# Nanobody mutations against a GntR family transcriptional regulator

The target is a GntR family transcriptional regulator from Vibrionaceae.

Target sequence: MQDKITQIEETILPVHLFPKMNDTLVESSLQKLALSLGLEIDSYLTSYKAVSVSSEDAKILQCKRSTSAMNITNRGFLTSGEAFIVSDIIDINYQCTYHTKFNNESLQYRDQNDR

Starting nanobody, numbered sequentially along the chain: EVQLQASGGGLVQAGGSLRLSCAASGRTSNRNPMAWFRQAPGKEREFVTAIAASAGFTSYTDSVKGRFTISRDNAKNTVYLEMNSLKPEDTAVYYCATRLRRPGLVLLTVDDMDYWGQGTQVTVSS

Structure prediction before any mutation:
């Protein structure tokens, strides 16, 4: 019995920044790879958007068309301002739970929980 | 069942401008990356530029940065390539291409593309 796919993730790598790229790097940290190639990372921009699953994506996800999903886009930028990586995710089972203790001295960023 | 129609090529003097269009029909959306490739006589087809509109991403090969601009009109399902400051080495047949949505890496190589348009000739005279 195969597990049901709950997300579609595409990761775009500009080949001129990754000249020796091959398929063996899917599970490794692409951030570590970029650093090893001497790329100077500046920042990431992550966007979250509620969307409805398109007809095309519904076939891939084996779900009803217009199922509610989260579109998560993460863009990594070099100090030059060039985007060096973009991941684009459609996730029909996204949830994020934070546990944050209150304290008087700081505000803390919440982390996305793993599933 | 995706058809791509490229147009807008022609003959232009060095320093001139051209605008290529690639109209897509069939099952594509702003989530399908669209790319332009070119092939000069006697050379292999090479990547020029791509747009992944849903991700807010564009990419350009180094030789065209600052001179070429890719854009997409999602309502018309059409991708444009504005080519400025054209040089004789830009002379080639230009092809638009797209790939089907599938999980994994998008490398924007010739082998990564699933559908190709007919080429449109761009000739830049000195």
């Amino acid at each position: 019995m195969q597990d049901k796919i709950t997300q579609i993730e595409e990761t775009i790598l500009p080949v001129h920044l990754f000249p020796k790229m091959n398929d063996t790097l899917v599970e490794s940290s692409l951030q570590k790879l970029a650093l090893s190639l001497g790329l100077e990372i500046d920042s990431y921009l992550t966007s979250y958007k509620a969307v409805s699953v398109s007809s095309e994506d519904a076939k891939i996800l084996q779900c009803k068309r217009s199922t509610s999903a989260m579109n998560i886009t993460n863009r990594g930028f070099l100090t030059s301002g060039e985007a060096f990586i973009v991941s684009d995710i459609i996730d029909i089972n996204y949830q994020c739970t934070y546990h944050t203790k209150f304290n008087n001295e700081s505000l803390q960023y919440r982390d996305q929980n793993d599933r | 069942e995706v058809q791509l129609q490229a147009s807008g090529g022609g003959l232009v003097q060095a320093g001139g401008s051209l605008r290529l269009s690639c109209a897509a029909s069939g099952r594509t959306s702003n989530r399908n990356p669209m790319a332009w490739f070119r092939q000069a006589p006697g050379k292999e087809r090479e990547f020029v530029t791509a747009i992944a509109a849903s991700a807010g991403f564009t990419s350009y090969t180094d030789s065209v940065k600052g001179r070429f601009t890719i854009s997409r009109d999602n309502a018309k399902n059409t991708v444009y390539l504005e080519m400025n400051s054209l040089k004789p080495e830009d002379t080639a047949v230009y092809y638009c291409a797209t790939r089907l949505r599938r999980p994994g890496l998008v490398l924007l190589t010739v082998d990564d593309m699933d559908y190709w348009g007919q080429g449109t000739q761009v000739t830049v005279s000195s």

The structures and the effects of all mutations are inferred from computer predictions, not measured.

## Trial 1: A52->Y

Problem: What happens when the binder's A52, in CDR2, becomes tyrosine?

Solution: The predicted effect is positive. Alanine only grazes target I12, whereas tyrosine rests against target I12 and D88 and hydrogen bonds to E10 and D88. A ring tipped with a hydroxyl seems to suit this mix of greasy and acidic neighbors. The mutant becomes the running best.

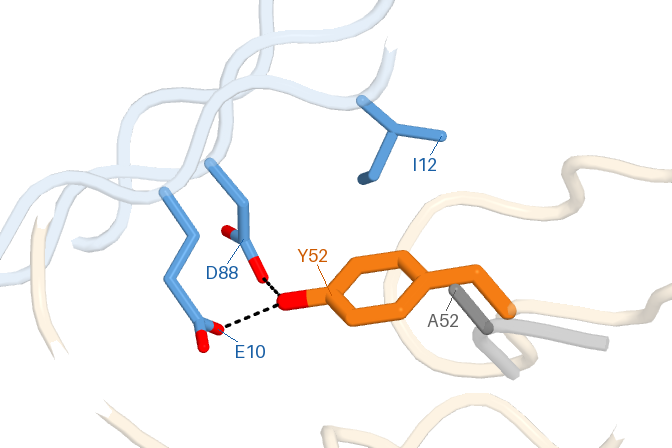
A52->Y beside target E10, I12 and D88, with the old side chain in gray, the new one in orange and the target's residues in blue. Dashes in these pictures mark polar contacts in a single prediction; a bond that most other predictions lack is treated as absent in the text.

## Trial 2: L100->I, L105->F, L108->V

Problem: How do these hydrophobic swaps in the binder's CDR3 fare together?

Solution: Computed binding goes down, and the running best stands. Binder F105 keeps target T11 but trades L13 for L25 and L30. The shorter V108 loses target I12, and I100 gives up a faint touch on target E10. Lost packing may matter, but no single mutation can be blamed.

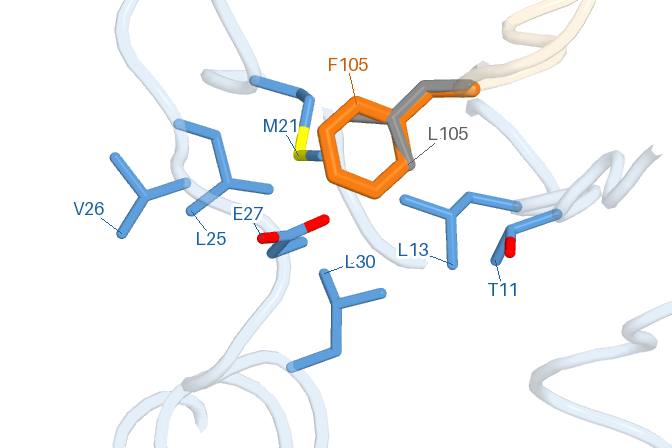
L105->F with target T11, L13, L25, L30 and their neighbors.

## Trial 3: A55->V, P103->S, V106->I

Problem: What comes of combining A55->V in CDR2 with P103->S and V106->I in CDR3?

Solution: The combination is predicted to be helpful. Binder V55 keeps alanine's backbone hydrogen bond to target R75 and adds packing against T73, V86 and D88. Binder S103 hydrogen bonds to the backbone of target E9, which proline only brushed. Binder I106 preserves valine's backbone pairing with target T11 and L13 and its side-chain contact with E10 and I12. The credit cannot be divided, and all three mutations enter the running best.

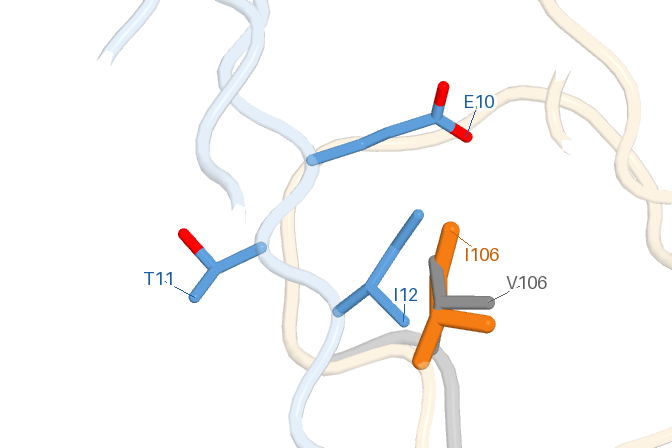
V106->I next to target E10, T11 and I12.

## Trial 4: T109->F

Problem: Does an aromatic ring at the binder's CDR3 position 109 change anything?

Solution: Computed binding stays about level. Threonine lies against target V15, and phenylalanine reaches both V15 and M21. With other contacts shifting around target H16, the added hydrophobic surface brings no net gain, so T109 stays.

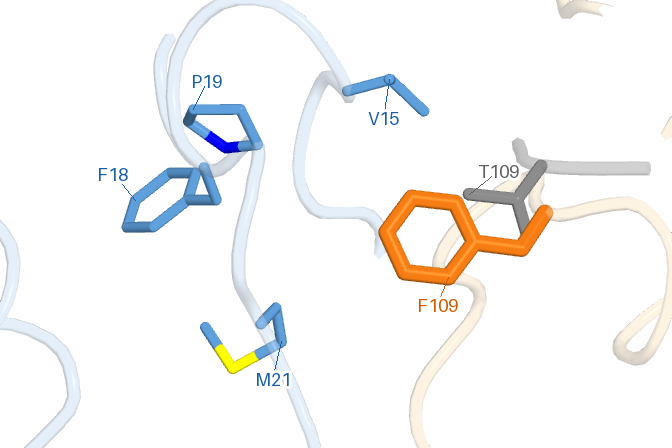
T109->F near target V15, F18, P19 and M21.

## Trial 5: R31->W

Problem: What if tryptophan replaces R31 in the binder's CDR1?

Solution: The mutation is predicted to be harmless, though it is not adopted. Arginine hydrogen bonds to target N71, forms a salt bridge with D88 and touches I90, while tryptophan finds no lasting partner. New backbone hydrogen bonds from binder S29 and N30 to target E56 may compensate.

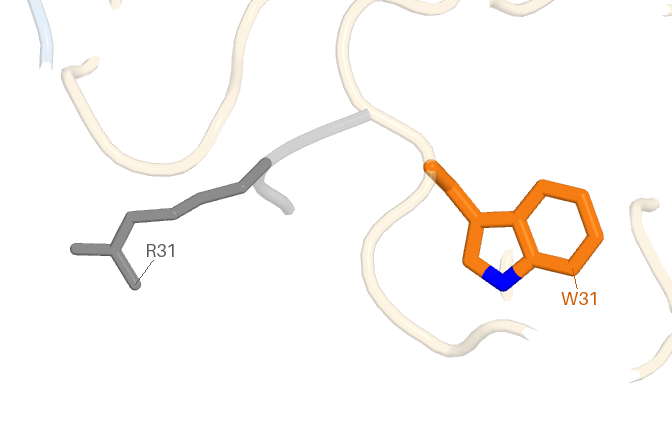
R31->W, with the old binder laid onto the new pose and no target residue close enough to draw.

## Trial 6: I106->Q

Problem: How does polar glutamine do at position 106 of the binder's CDR3?

Solution: The predicted effect is negative, so I106 remains. The backbone still pairs with target T11 and L13, and the side chain still meets I12, but its packing against E10 disappears. Isoleucine and the earlier valine are both hydrophobic and beta-branched, which probably suits a residue lying along a target strand better than flexible glutamine does.

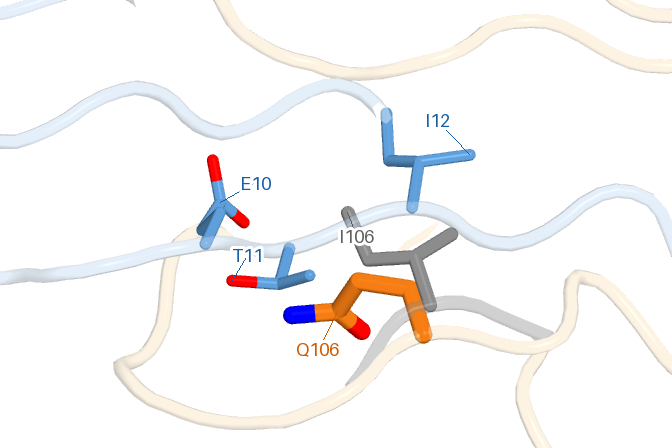
I106->Q alongside target E10, T11 and I12.

## Trial 7: T109->A

Problem: What follows from trimming the binder's T109 to alanine?

Solution: The predicted effect is neutral, and the running best is unchanged. Alanine loses threonine's contact with target V15. Since neither enlarging nor shrinking this side chain matters much, it appears to contribute little.

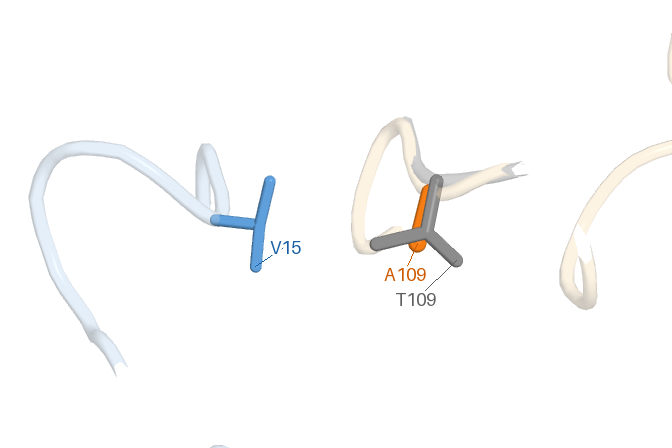
T109->A beside target V15.

## Trial 8: R99->M

Problem: What does uncharged methionine do in place of R99 in the binder's CDR3?

Solution: Computed binding hardly moves, and R99 is retained. The salt bridge to target E10 vanishes, and methionine makes no stable contact of its own. Binder Y52 and R101 also engage E10, which may make this bridge dispensable.

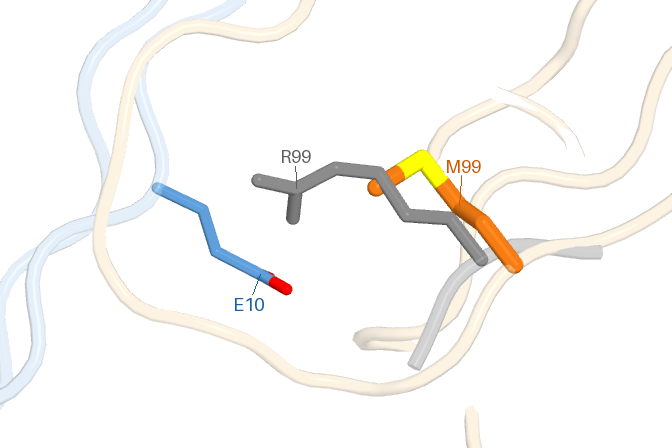
R99->M near target E10.

## Trial 9: F57->I

Problem: How does the design respond to isoleucine at CDR2 position 57?

Solution: This mutation is predicted to be harmful and is dropped. Phenylalanine spreads across a hydrophobic patch of target I12, P14, A83 and V86, of which isoleucine holds only V86. The smaller, branched side chain apparently cannot span what the flat ring covers.

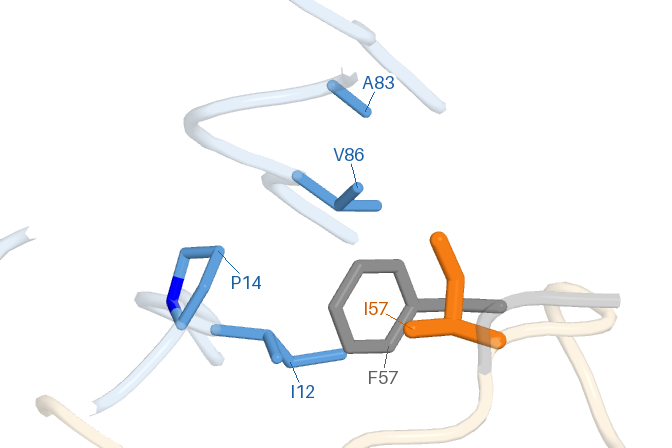
F57->I with target I12, P14, A83 and V86.

## Trial 10: R102->S, I106->V, L107->S

Problem: What is the effect of shortening these CDR3 side chains at once?

Solution: Computed binding goes down, and none of the mutations is kept. Binder S102 lacks arginine's backbone hydrogen bond to target E10. Binder S107 loses leucine's packing against target L13 and V15, along with its backbone pairing to V15, while V106 keeps isoleucine's contacts. Stripping hydrophobic bulk from 107 is a plausible cause, but it is not tested alone here.

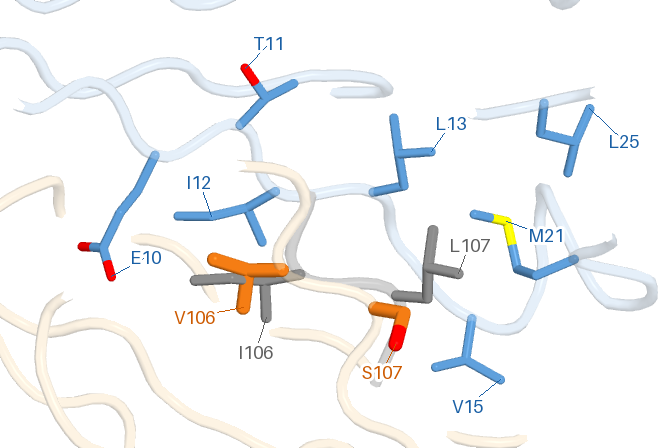
I106->V and L107->S with target E10 through L13, V15, M21 and L25.

## Trial 11: L100->Q

Problem: Does it matter if the binder's L100, in CDR3, turns polar?

Solution: The change is predicted to make little difference, so L100 stays. Leucine and glutamine both merely skim target E10, leaving little at the interface to gain or lose.

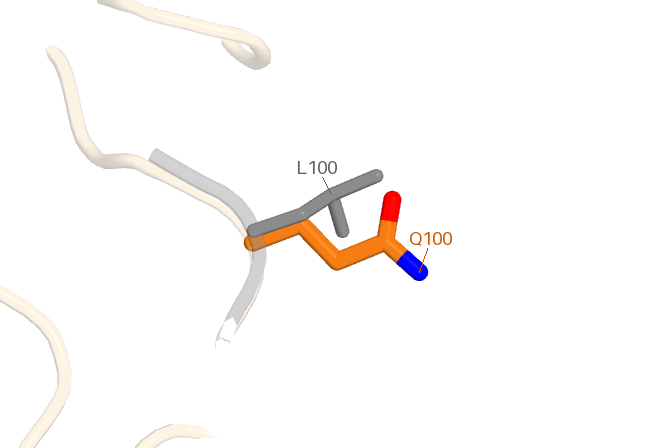
L100->Q, with no target residue near enough to be drawn.

## Trial 12: L105->M

Problem: How does methionine compare with leucine at CDR3 position 105?

Solution: Computed binding is essentially unchanged, and the running best keeps leucine. Leucine contacts target T11, and flexible methionine extends to L13 and L30 as well. The contacts do not explain why this wider reach brings no gain.

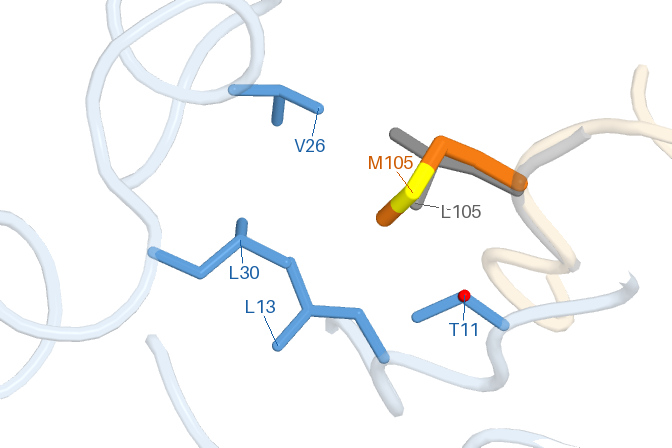
L105->M among target T11, L13, V26 and L30.

## Trial 13: F57->Y

Problem: What does adding a hydroxyl to the binder's F57 do?

Solution: It is predicted to be harmless, without displacing the running best. Tyrosine lets go of target P14 and A83 but still covers I12 and V86. Set beside the isoleucine result, this suggests that what counts is a ring able to reach both I12 and V86.

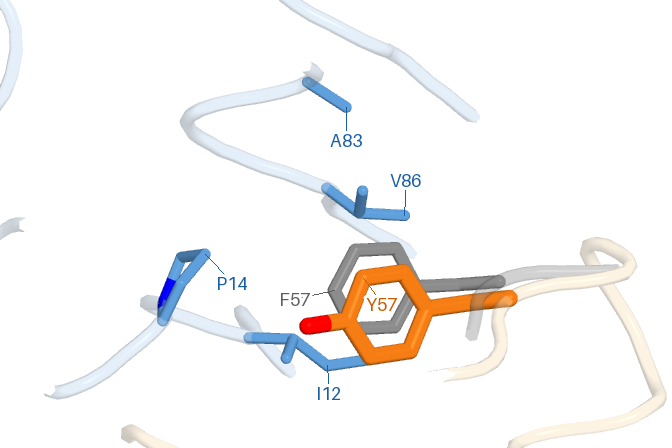
F57->Y with target I12, P14, A83 and V86.

## Trial 14: L107->V

Problem: What happens with valine at position 107 of the binder's CDR3?

Solution: The predicted effect is negligible, and the mutation is not carried forward. Valine gives up leucine's contacts with target L13 and V15, including the backbone pairing, and settles against M21, N22 and D23 instead. The new contacts may offset the old, an exchange that serine did not make in trial 10.

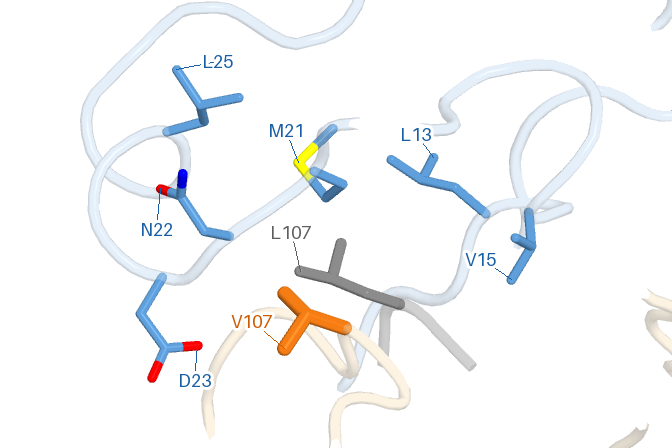
L107->V with target L13, V15, M21, N22, D23 and L25.

## Trial 15: N32->K

Problem: How does a positive charge at CDR1 position 32 fare?

Solution: The predicted effect is negative, so N32 stays. Asparagine scarcely meets target E56, whereas lysine forms a salt bridge with it. Nearby, binder R102 gains bridges to target E10 and D57, while R99 loses its bridge to E10 and R101 leaves target I8. The rearrangement may be costly, but the contacts give no clear explanation.

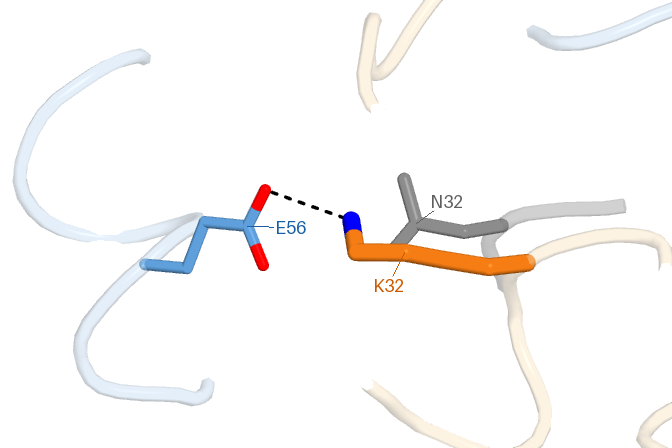
N32->K next to target E56.

## Trial 16: L107->R

Problem: What if the binder's L107 becomes arginine?

Solution: Computed binding goes up, and R107 joins the running best. Arginine preserves leucine's packing against target L13 and V15 and the backbone pairing with V15, and adds hydrogen bonds to the backbone of L13 and F18. Its long stem probably stands in for leucine while its tip reaches exposed carbonyls. The gain comes even though binder R102 loses its backbone hydrogen bond to target E10.

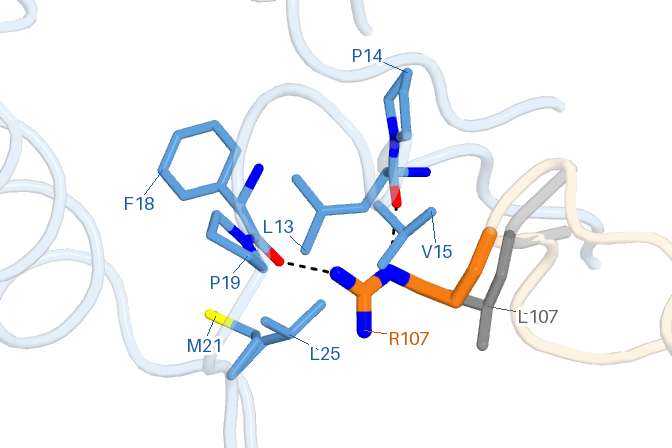
L107->R with target L13, V15, F18 and their neighbors.

## Trial 17: V55->Y

Problem: What results from placing tyrosine at CDR2 position 55?

Solution: Computed binding goes down sharply, and V55 is retained. Tyrosine touches target T73 and R75 but loses valine's packing against V86 and D88 and the backbone hydrogen bond to R75. Binder Y52 also loses its hydrogen bond to target D88. This site accepts alanine and valine, so the ring is probably too bulky to sit in it.

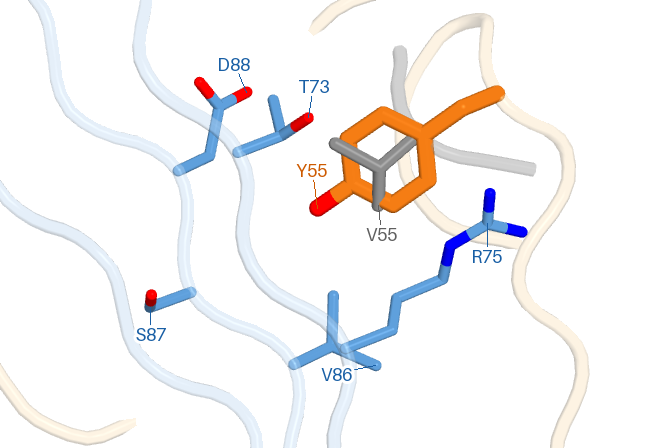
V55->Y with target T73, R75, V86, S87 and D88.

## What this target wants from a binder

The overall best design comes from trial 16 and carries A52->Y, A55->V, P103->S, V106->I and L107->R. Its predicted binding is far better than that of the starting nanobody, and its interface is modelled with confidence.

Final sequence: EVQLQASGGGLVQAGGSLRLSCAASGRTSNRNPMAWFRQAPGKEREFVTAIYASVGFTSYTDSVKGRFTISRDNAKNTVYLEMNSLKPEDTAVYYCATRLRRSGLIRLTVDDMDYWGQGTQVTVSS

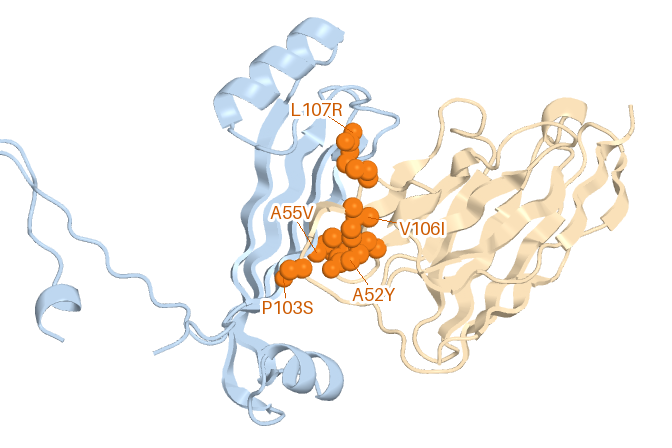
The whole final complex, with the target in pale blue, the binder in pale orange and the side chains that differ from the start as orange spheres.

The predictions favor a CDR3 that pairs its backbone with the target from E9 to V15, through binder G104, I106 and R107. Position 106 suits a beta-branched hydrophobic residue. Position 107 does best with arginine, which can both pack and hydrogen bond to the target backbone. Binder R101 forms salt bridges with target E10 and D57 in the final design, although no trial tests it.

In CDR2, the predictions favor tyrosine at 52 to link target E10 and D88, a small side chain such as valine at 55 against target T73 and V86, and an aromatic ring at 57 across target I12 and V86. Binder positions 31, 99, 100, 105 and 109 each tolerate the single mutations tried.

Above all, the predictions argue against a bulky ring at 55. They also disfavor isoleucine at 57, glutamine at 106, lysine at 32, and shortening 102, 106 and 107 together. An extra salt bridge or hydrophobic contact does not by itself raise computed binding: the single mutations predicted to help here add hydrogen bonds while keeping hold of the hydrophobic surface already touched.